# Fitting a nanobody to the helices of a Streptomyces DUF5133 protein

This site poses a problem of mixed chemistry: its helices expose leucine, valine and alanine right beside charged side chains. A binder has to cover the greasy surface without crowding it or burying an unpaired charge. The target is a DUF5133 domain-containing protein from an unclassified Streptomyces, possibly just one domain of it.

Target sequence: MITPPPQTLRALLARYAEACVRMLEADTAARRRVVQDTAYTLCVATGTCDIKDALAEADRLLAEGRSDASVRRPGAGRDQAGQTLVA

Starting nanobody (VHH): QVQLQESGGGLVQAGGSLRLSCAASGTDFSINTVGWYRQAPGKERELVAGIPPLDITNYADSVKGRFTISRDNAKNTVYLQMNSLKPEDTAVYYCAVLDIGGTSGLDLEPYWGQGTQVTVSS

Modelled complex:
Amino acid sequence: MITPPPQTLRALLARYAEACVRMLEADTAARRRVVQDTAYTLCVATGTCDIKDALAEADRLLAEGRSDASVRRPGAGRDQAGQTLVA
Amino acid sequence: QVQLQESGGGLVQAGGSLRLSCAASGTDFSINTVGWYRQAPGKERELVAGIPPLDITNYADSVKGRFTISRDNAKNTVYLQMNSLKPEDTAVYYCAVLDIGGTSGLDLEPYWGQGTQVTVSS
Repeated sequence: MITPPPQTLRALLARYAEACVRMLEADTAARRRVVQDTAYTLCVATGTCDIKDALAEADRLLAEGRSDASVRRPGAGRDQAGQTLVA
Repeated sequence: QVQLQESGGGLVQAGGSLRLSCAASGTDFSINTVGWYRQAPGKERELVAGIPPLDITNYADSVKGRFTISRDNAKNTVYLQMNSLKPEDTAVYYCAVLDIGGTSGLDLEPYWGQGTQVTVSS
């Protein structure tokens, strides 16, 4: 499984957040699909099976980066959103 | 039953401040996206501020620097701190949550509060 760069993960989270607030503003099938698509993308990026786990894993990864800014110590290698981990 | 209860609205002079609260039961604000929306008479409802589960907050351009959204997970409550209020901020303010229903993310359930009036006099 790939550990995405923090910048990539923040961008995916921002897209999910935007989709959610826009769907609340006007509840349409198209906006619901954007929420679902961005949630799916977060699951793929975090190696998880549902959005709750994806958000928890994203939180963990971002917190790790903040507290450990200069040191990279993946629990496993990297893979494929440009490079990285095979699990 | 998901229930959202807004409070903290009222009448305030321009330049003043108010803090809105949205307390919830039946939904977990720590894992769901919550937003504040407002609607003035004769206008469309608009996003004011959103707070997703991770601190990537959204603000309407008209309120940036003046309003701050925050969350207290222990109280299952979201706040909107409104500073430097202007008459143009006069509206009914609504709290809304997008409940992701169970685990799949496919069962998206929006819930809305009844709204709280904010009136800013010149």

Every structure here comes from a model, and every effect on binding is predicted from those structures, not measured. Numbering is sequential along each chain and follows no antibody scheme. Mutations are always in the binder, and each trial is compared with the baseline, the best design up to that point.

## CDR2 and the CDR3 loop

Trial 1 is L54D+L106I, and predicted binding is much weaker. In the baseline, binder L54 rests against target L13, A58 and D59, while binder L106 meets target Q36. The model cannot place the variant reliably. An aspartate between nonpolar residues and another acid is a plausible cause, but the two mutations are not tested separately.

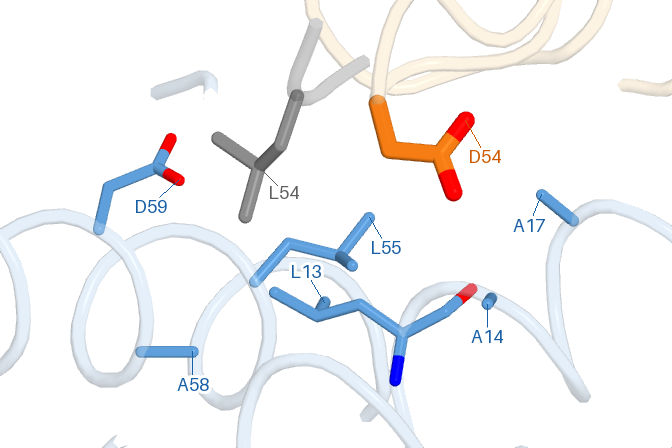
L54D near target L13, A58 and D59, with the old side chain gray, the new one orange and target residues blue. Throughout, dashed lines are the polar contacts of just the one model drawn; the text follows the consensus of the predictions, so the two can differ.

With G105D in trial 2, predicted binding is about the same. The glycine only grazes target I51, and the aspartate only grazes target Q36. This position probably stays exposed enough for water to accommodate the charge.

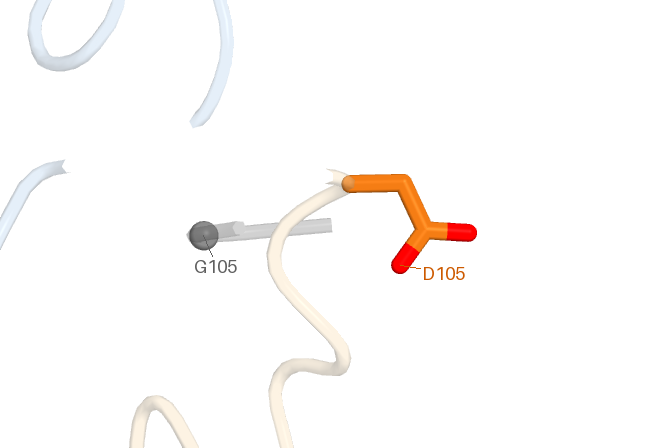
G105D, with the old binder laid onto the new pose and no target residue close enough to draw.

Trial 3, I100Y, is disfavored by the calculation. Isoleucine lies against target I51 and K52, whereas tyrosine keeps only I51. Further away, the hydrogen bonds from the binder's L47 backbone to target E25 and from binder N58 to target E18 disappear, as does binder L54's contact with target A58. The larger ring may disturb how the whole nanobody sits.

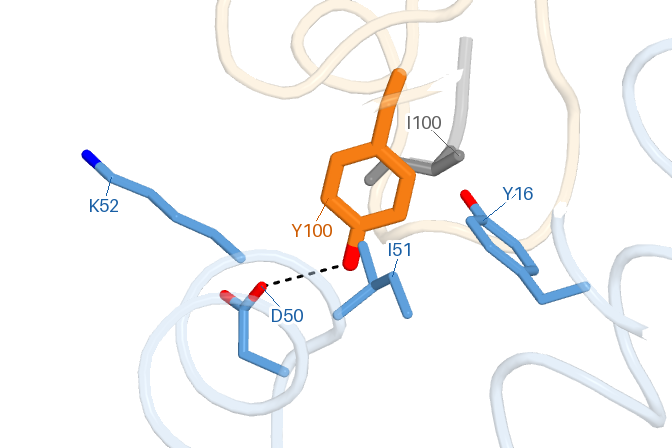
I100Y among target Y16, D50, I51 and K52.

The G102R+T103P variant in trial 4 is expected to be a weaker binder. Arginine finds no lasting partner where glycine brushed target K52. Proline makes fuller contact with target D50 than threonine does, yet the same three distant interactions are lost as in trial 3. Changing the loop's flexibility could be responsible, though this pair cannot show which mutation matters.

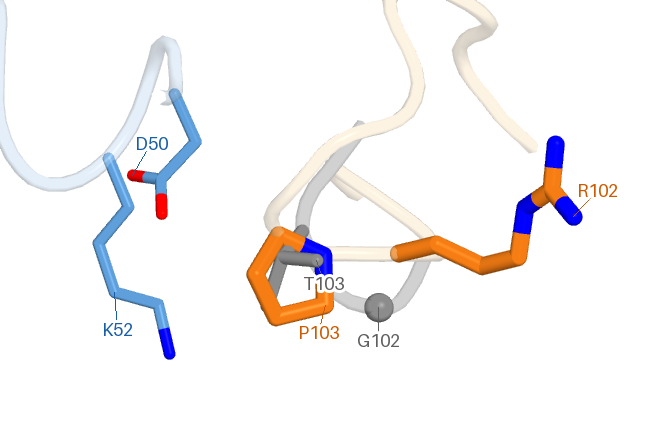
G102R+T103P beside target D50 and K52.

## CDR2 and its neighbors along the target helices

In trial 5, P52Y makes the nanobody less likely to bind, by the model. Proline sits on target A17, and tyrosine extends that contact to V21. Meanwhile, binder L47 loses its hydrogen bond to target E25, binder L54 leaves target A58, and binder I56 leaves target L13. The ring seems to gain its contact at its neighbors' expense.

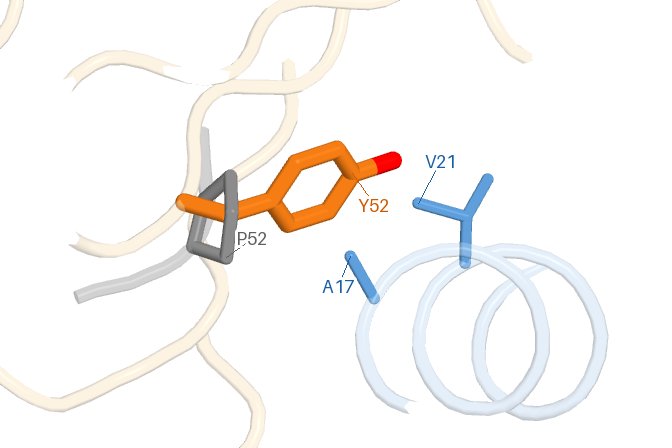
P52Y against target A17 and V21.

N58E, in trial 6, leaves predicted binding essentially unchanged. It replaces a hydrogen bond to target E18 with a negative charge close to that same glutamate. This looks unfavorable, so the tolerance suggests that the hydrogen bond adds little and that solvent screens the charges.

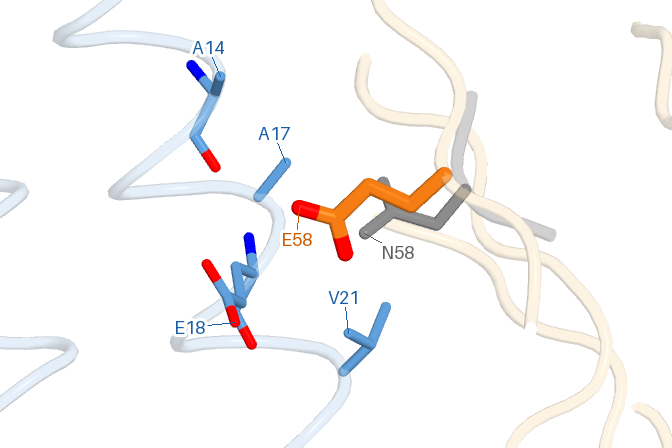
N58E near target A14, A17, E18 and V21.

Trial 7 introduces P53M, which the calculation neither favors nor disfavors. Methionine covers target L55 just as proline does, and binder N58 picks up a contact with target V21. Either nonpolar side chain appears adequate, and the baseline keeps its proline.

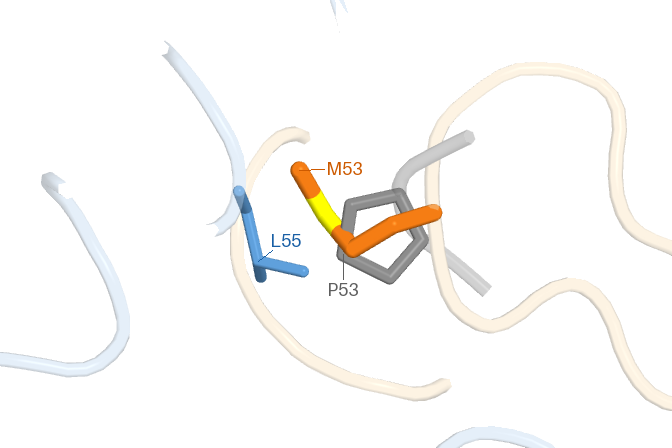
P53M next to target L55.

## The CDR2 edge and the length of CDR3

For I56F+L108E in trial 8, predicted binding is weaker. Phenylalanine retains isoleucine's contacts with target L13 and A14 and adds R10. Glutamate preserves position 108's backbone hydrogen bond to target R32 but gives up leucine's packing against M23, R32 and V35. The three distant interactions from trial 3 go too. Losing nonpolar cover is a reasonable explanation, although the phenylalanine may share the blame.

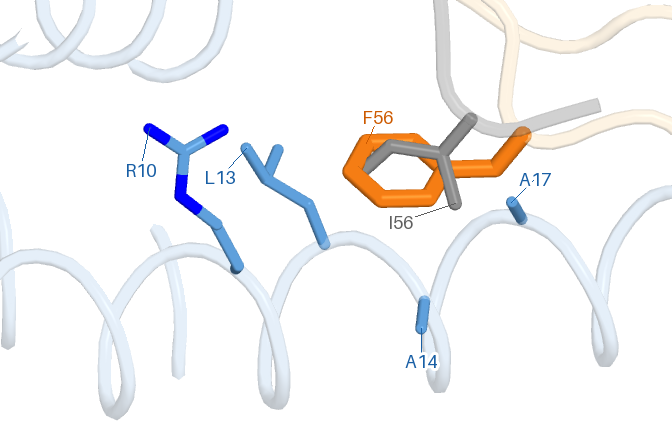
I56F beside target R10, L13, A14 and A17.

Trial 9 combines G102Q+T103M, and the variant is about as likely to bind, by the model. Glutamine has no persistent partner. Methionine settles against target I51 where threonine skimmed D50, while binder N58 loses its hydrogen bond to target E18. The new nonpolar contact brings no net benefit.

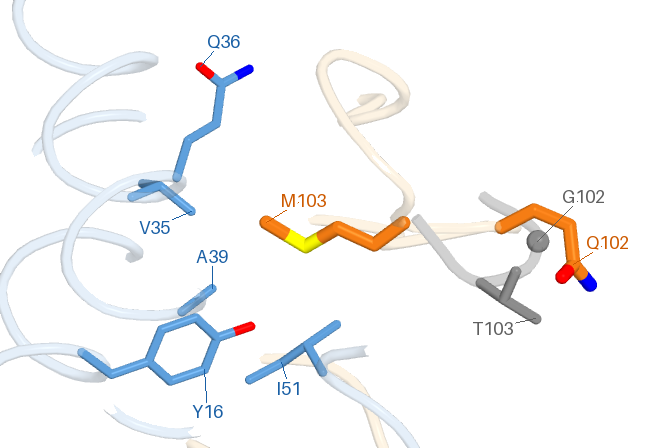
G102Q+T103M with target Y16, V35, Q36, A39 and I51, the old binder laid onto the new pose.

Trial 10, N58V+L108W, is favored by the calculation and becomes the baseline. Valine gives up the hydrogen bond to target E18 and hardly reaches that residue. Tryptophan keeps the backbone bond to target R32, hydrogen-bonds to Y16, and lies across Y16, V35, Q36, A39 and I51. Leucine's packing against target M23 and R32 is lost, as is binder L98's contact with target V35.

An indole offers a broad nonpolar face plus a hydrogen-bond donor, which suits a hydrophobic patch bordered by tyrosine. That makes W108 the likelier contributor, but neither mutation is tested alone.

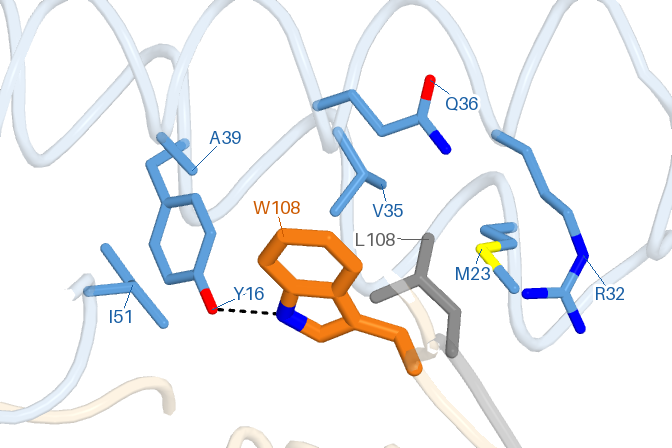
L108W among target Y16, M23, R32, V35, Q36, A39 and I51.

## The central face and the CDR3 tip

T33E+A96F in trial 11 is expected to be a much weaker binder. The small baseline residues fit closely, binder T33 against target C20 and binder A96 against target L24. The variant has no dependable modelled pose. A buried charge, an oversized ring or both could prevent these surfaces from meeting.

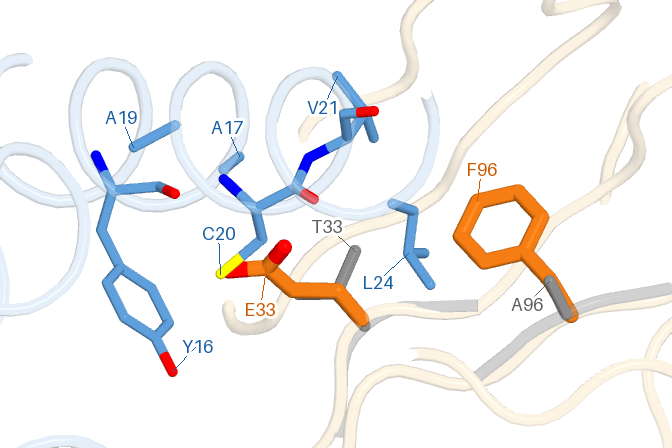
T33E+A96F near target C20, V21 and L24, with the variant laid onto the earlier design's pose.

Trial 12 takes G102R alone, with no appreciable change in predicted binding. Arginine, like glycine, makes only glancing contact with target K52. This points toward the proline, or the combination, as the trouble in trial 4, although the baseline has since changed.

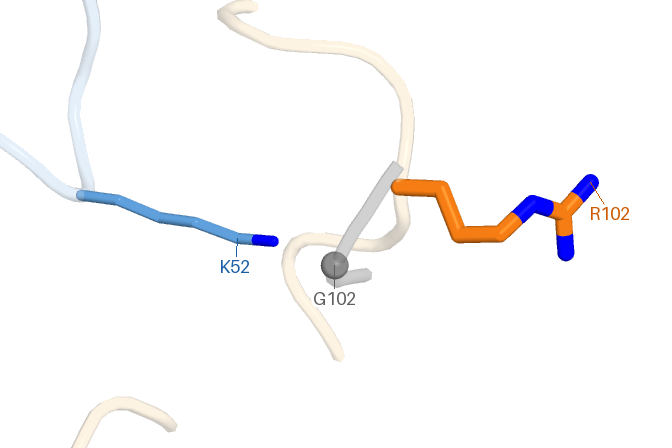
G102R beside target K52.

The calculation strongly disfavors G35W+V97G in trial 13. Binder G35 has no consistent target contact and binder V97 only brushes target L24, yet the model finds no convincing pose for the variant. Direct contacts do not explain this. Tryptophan may not fit in the space available, or glycine may loosen the base of CDR3.

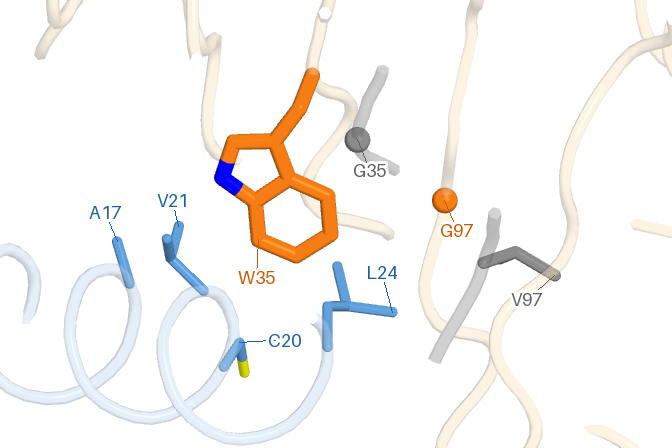
G35W+V97G near target A17, C20, V21 and L24.

With L98M in trial 14, predicted binding is weaker. Both side chains touch target C20, M23 and L24, so the contacts offer no explanation. Branched leucine may simply fit more snugly than flexible methionine.

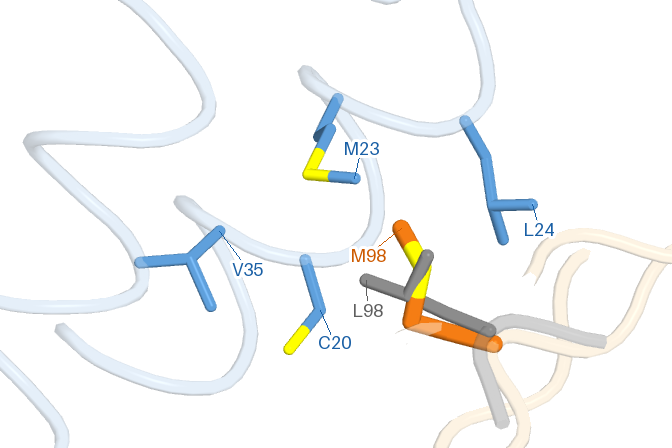
L98M with target C20, M23, L24 and V35.

## CDR2 near target L13, and both ends of CDR3's first strand

Trial 15 is P52I, and predicted binding is much stronger, so it joins the baseline. Isoleucine keeps proline's contact with target A17 and also reaches L13, which binder L54 relinquishes. Binder V58 now nestles against target A17, E18 and V21. Compared with the tyrosine tried on the earlier baseline, a compact branched side chain seems to fill this space while letting its neighbors close in.

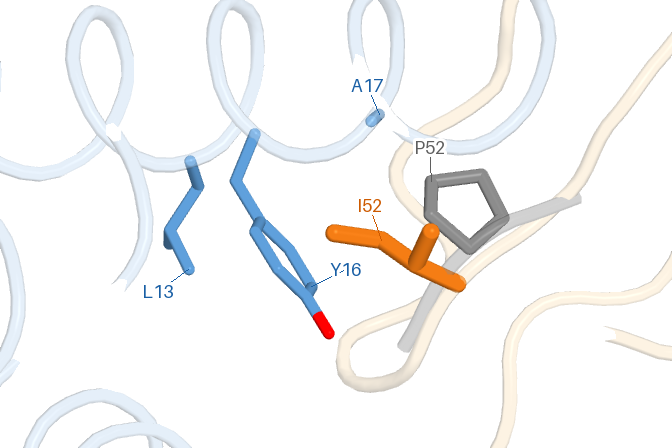
P52I against target L13, Y16 and A17.

On this baseline, trial 16 repeats G102R, and the calculation is again indifferent. Neither glycine nor arginine holds a contact with the target, consistent with a position facing solvent.

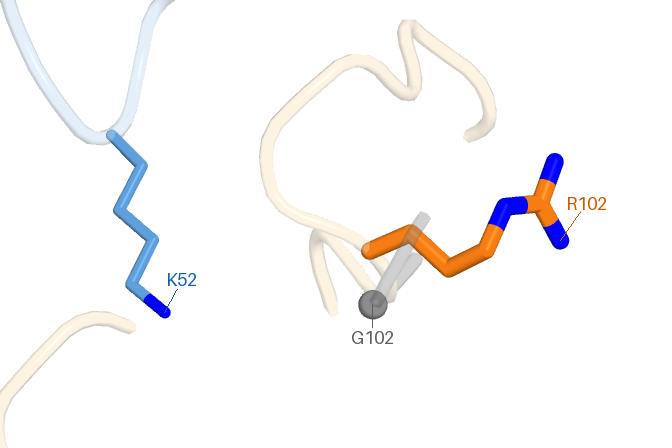
G102R with target K52.

I56Y in trial 17 makes the design far less likely to bind, by the model. Tyrosine keeps isoleucine's contact with target L13 and adds R10, and binder L54 regains L13. Across the interface, however, binder W108 no longer packs against target Y16. A ring at 56 may tilt the nanobody, which would also fit the phenylalanine variant in trial 8.

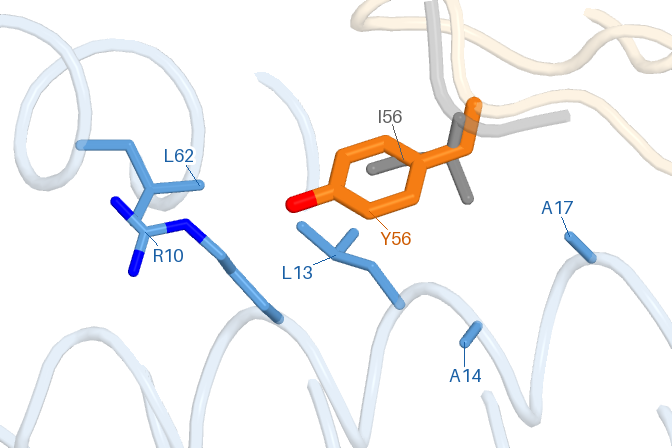
I56Y near target R10, L13, A14, A17 and L62.

Trial 18, L98Q+G101I, gives much weaker predicted binding. Glutamine retains target L24 but loses C20 and M23, while position 101 stays out of steady contact with either residue. The pose shifts: binder T33, I52 and I56 gain target V21, Y16 and A17 respectively, but binder I31 leaves target K52 and binder I100 leaves both I51 and K52. A polar amide probably suits this greasy patch poorly, though replacing the glycine could also reshape the loop.

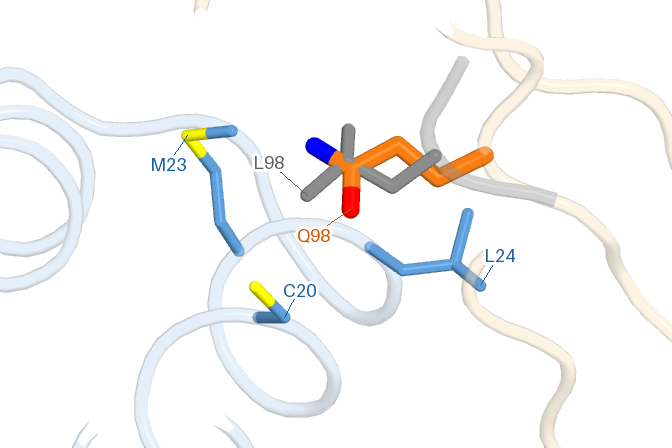
L98Q beside target C20, M23 and L24.

## What this target wants from a binder

The best design overall carries P52I+N58V+L108W. It is expected to be a much stronger binder than the start, and its interface is modelled with confidence.

Final sequence: QVQLQESGGGLVQAGGSLRLSCAASGTDFSINTVGWYRQAPGKERELVAGIIPLDITVYADSVKGRFTISRDNAKNTVYLQMNSLKPEDTAVYYCAVLDIGGTSGLDWEPYWGQGTQVTVSS

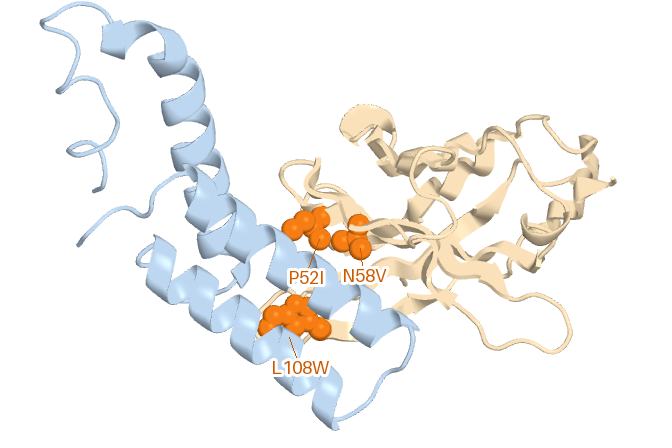
The whole final complex, with the target pale blue, the binder pale orange and the side chains that differ from the start as orange spheres.

The predictions favor closely fitted nonpolar side chains along the target helix running from L13 to L24. In CDR2, that means isoleucine at 52 over target L13 and A17, with I56 and V58 alongside, while P53 and L54 cover the neighboring helix. In CDR3, they favor leucine at 98 against target C20, M23 and L24, and isoleucine at 100 against target I51 and K52.

Position 108 has room for a large ring, with tryptophan both packing and hydrogen-bonding at target Y16. Framework residues Y37, L47 and W112 cover the target's V21, L24 and E25, although they are never varied here.

The calculation argues against aromatic rings at binder 52, 56 and 100, even where they add contacts. On the less direct evidence of paired mutations, it also favors keeping 33, 35 and 96 small, retaining V97, and avoiding charged or polar side chains at 54, 98 and 108. Binder positions 102 and 105 tolerate charge, but offer no predicted gain from it.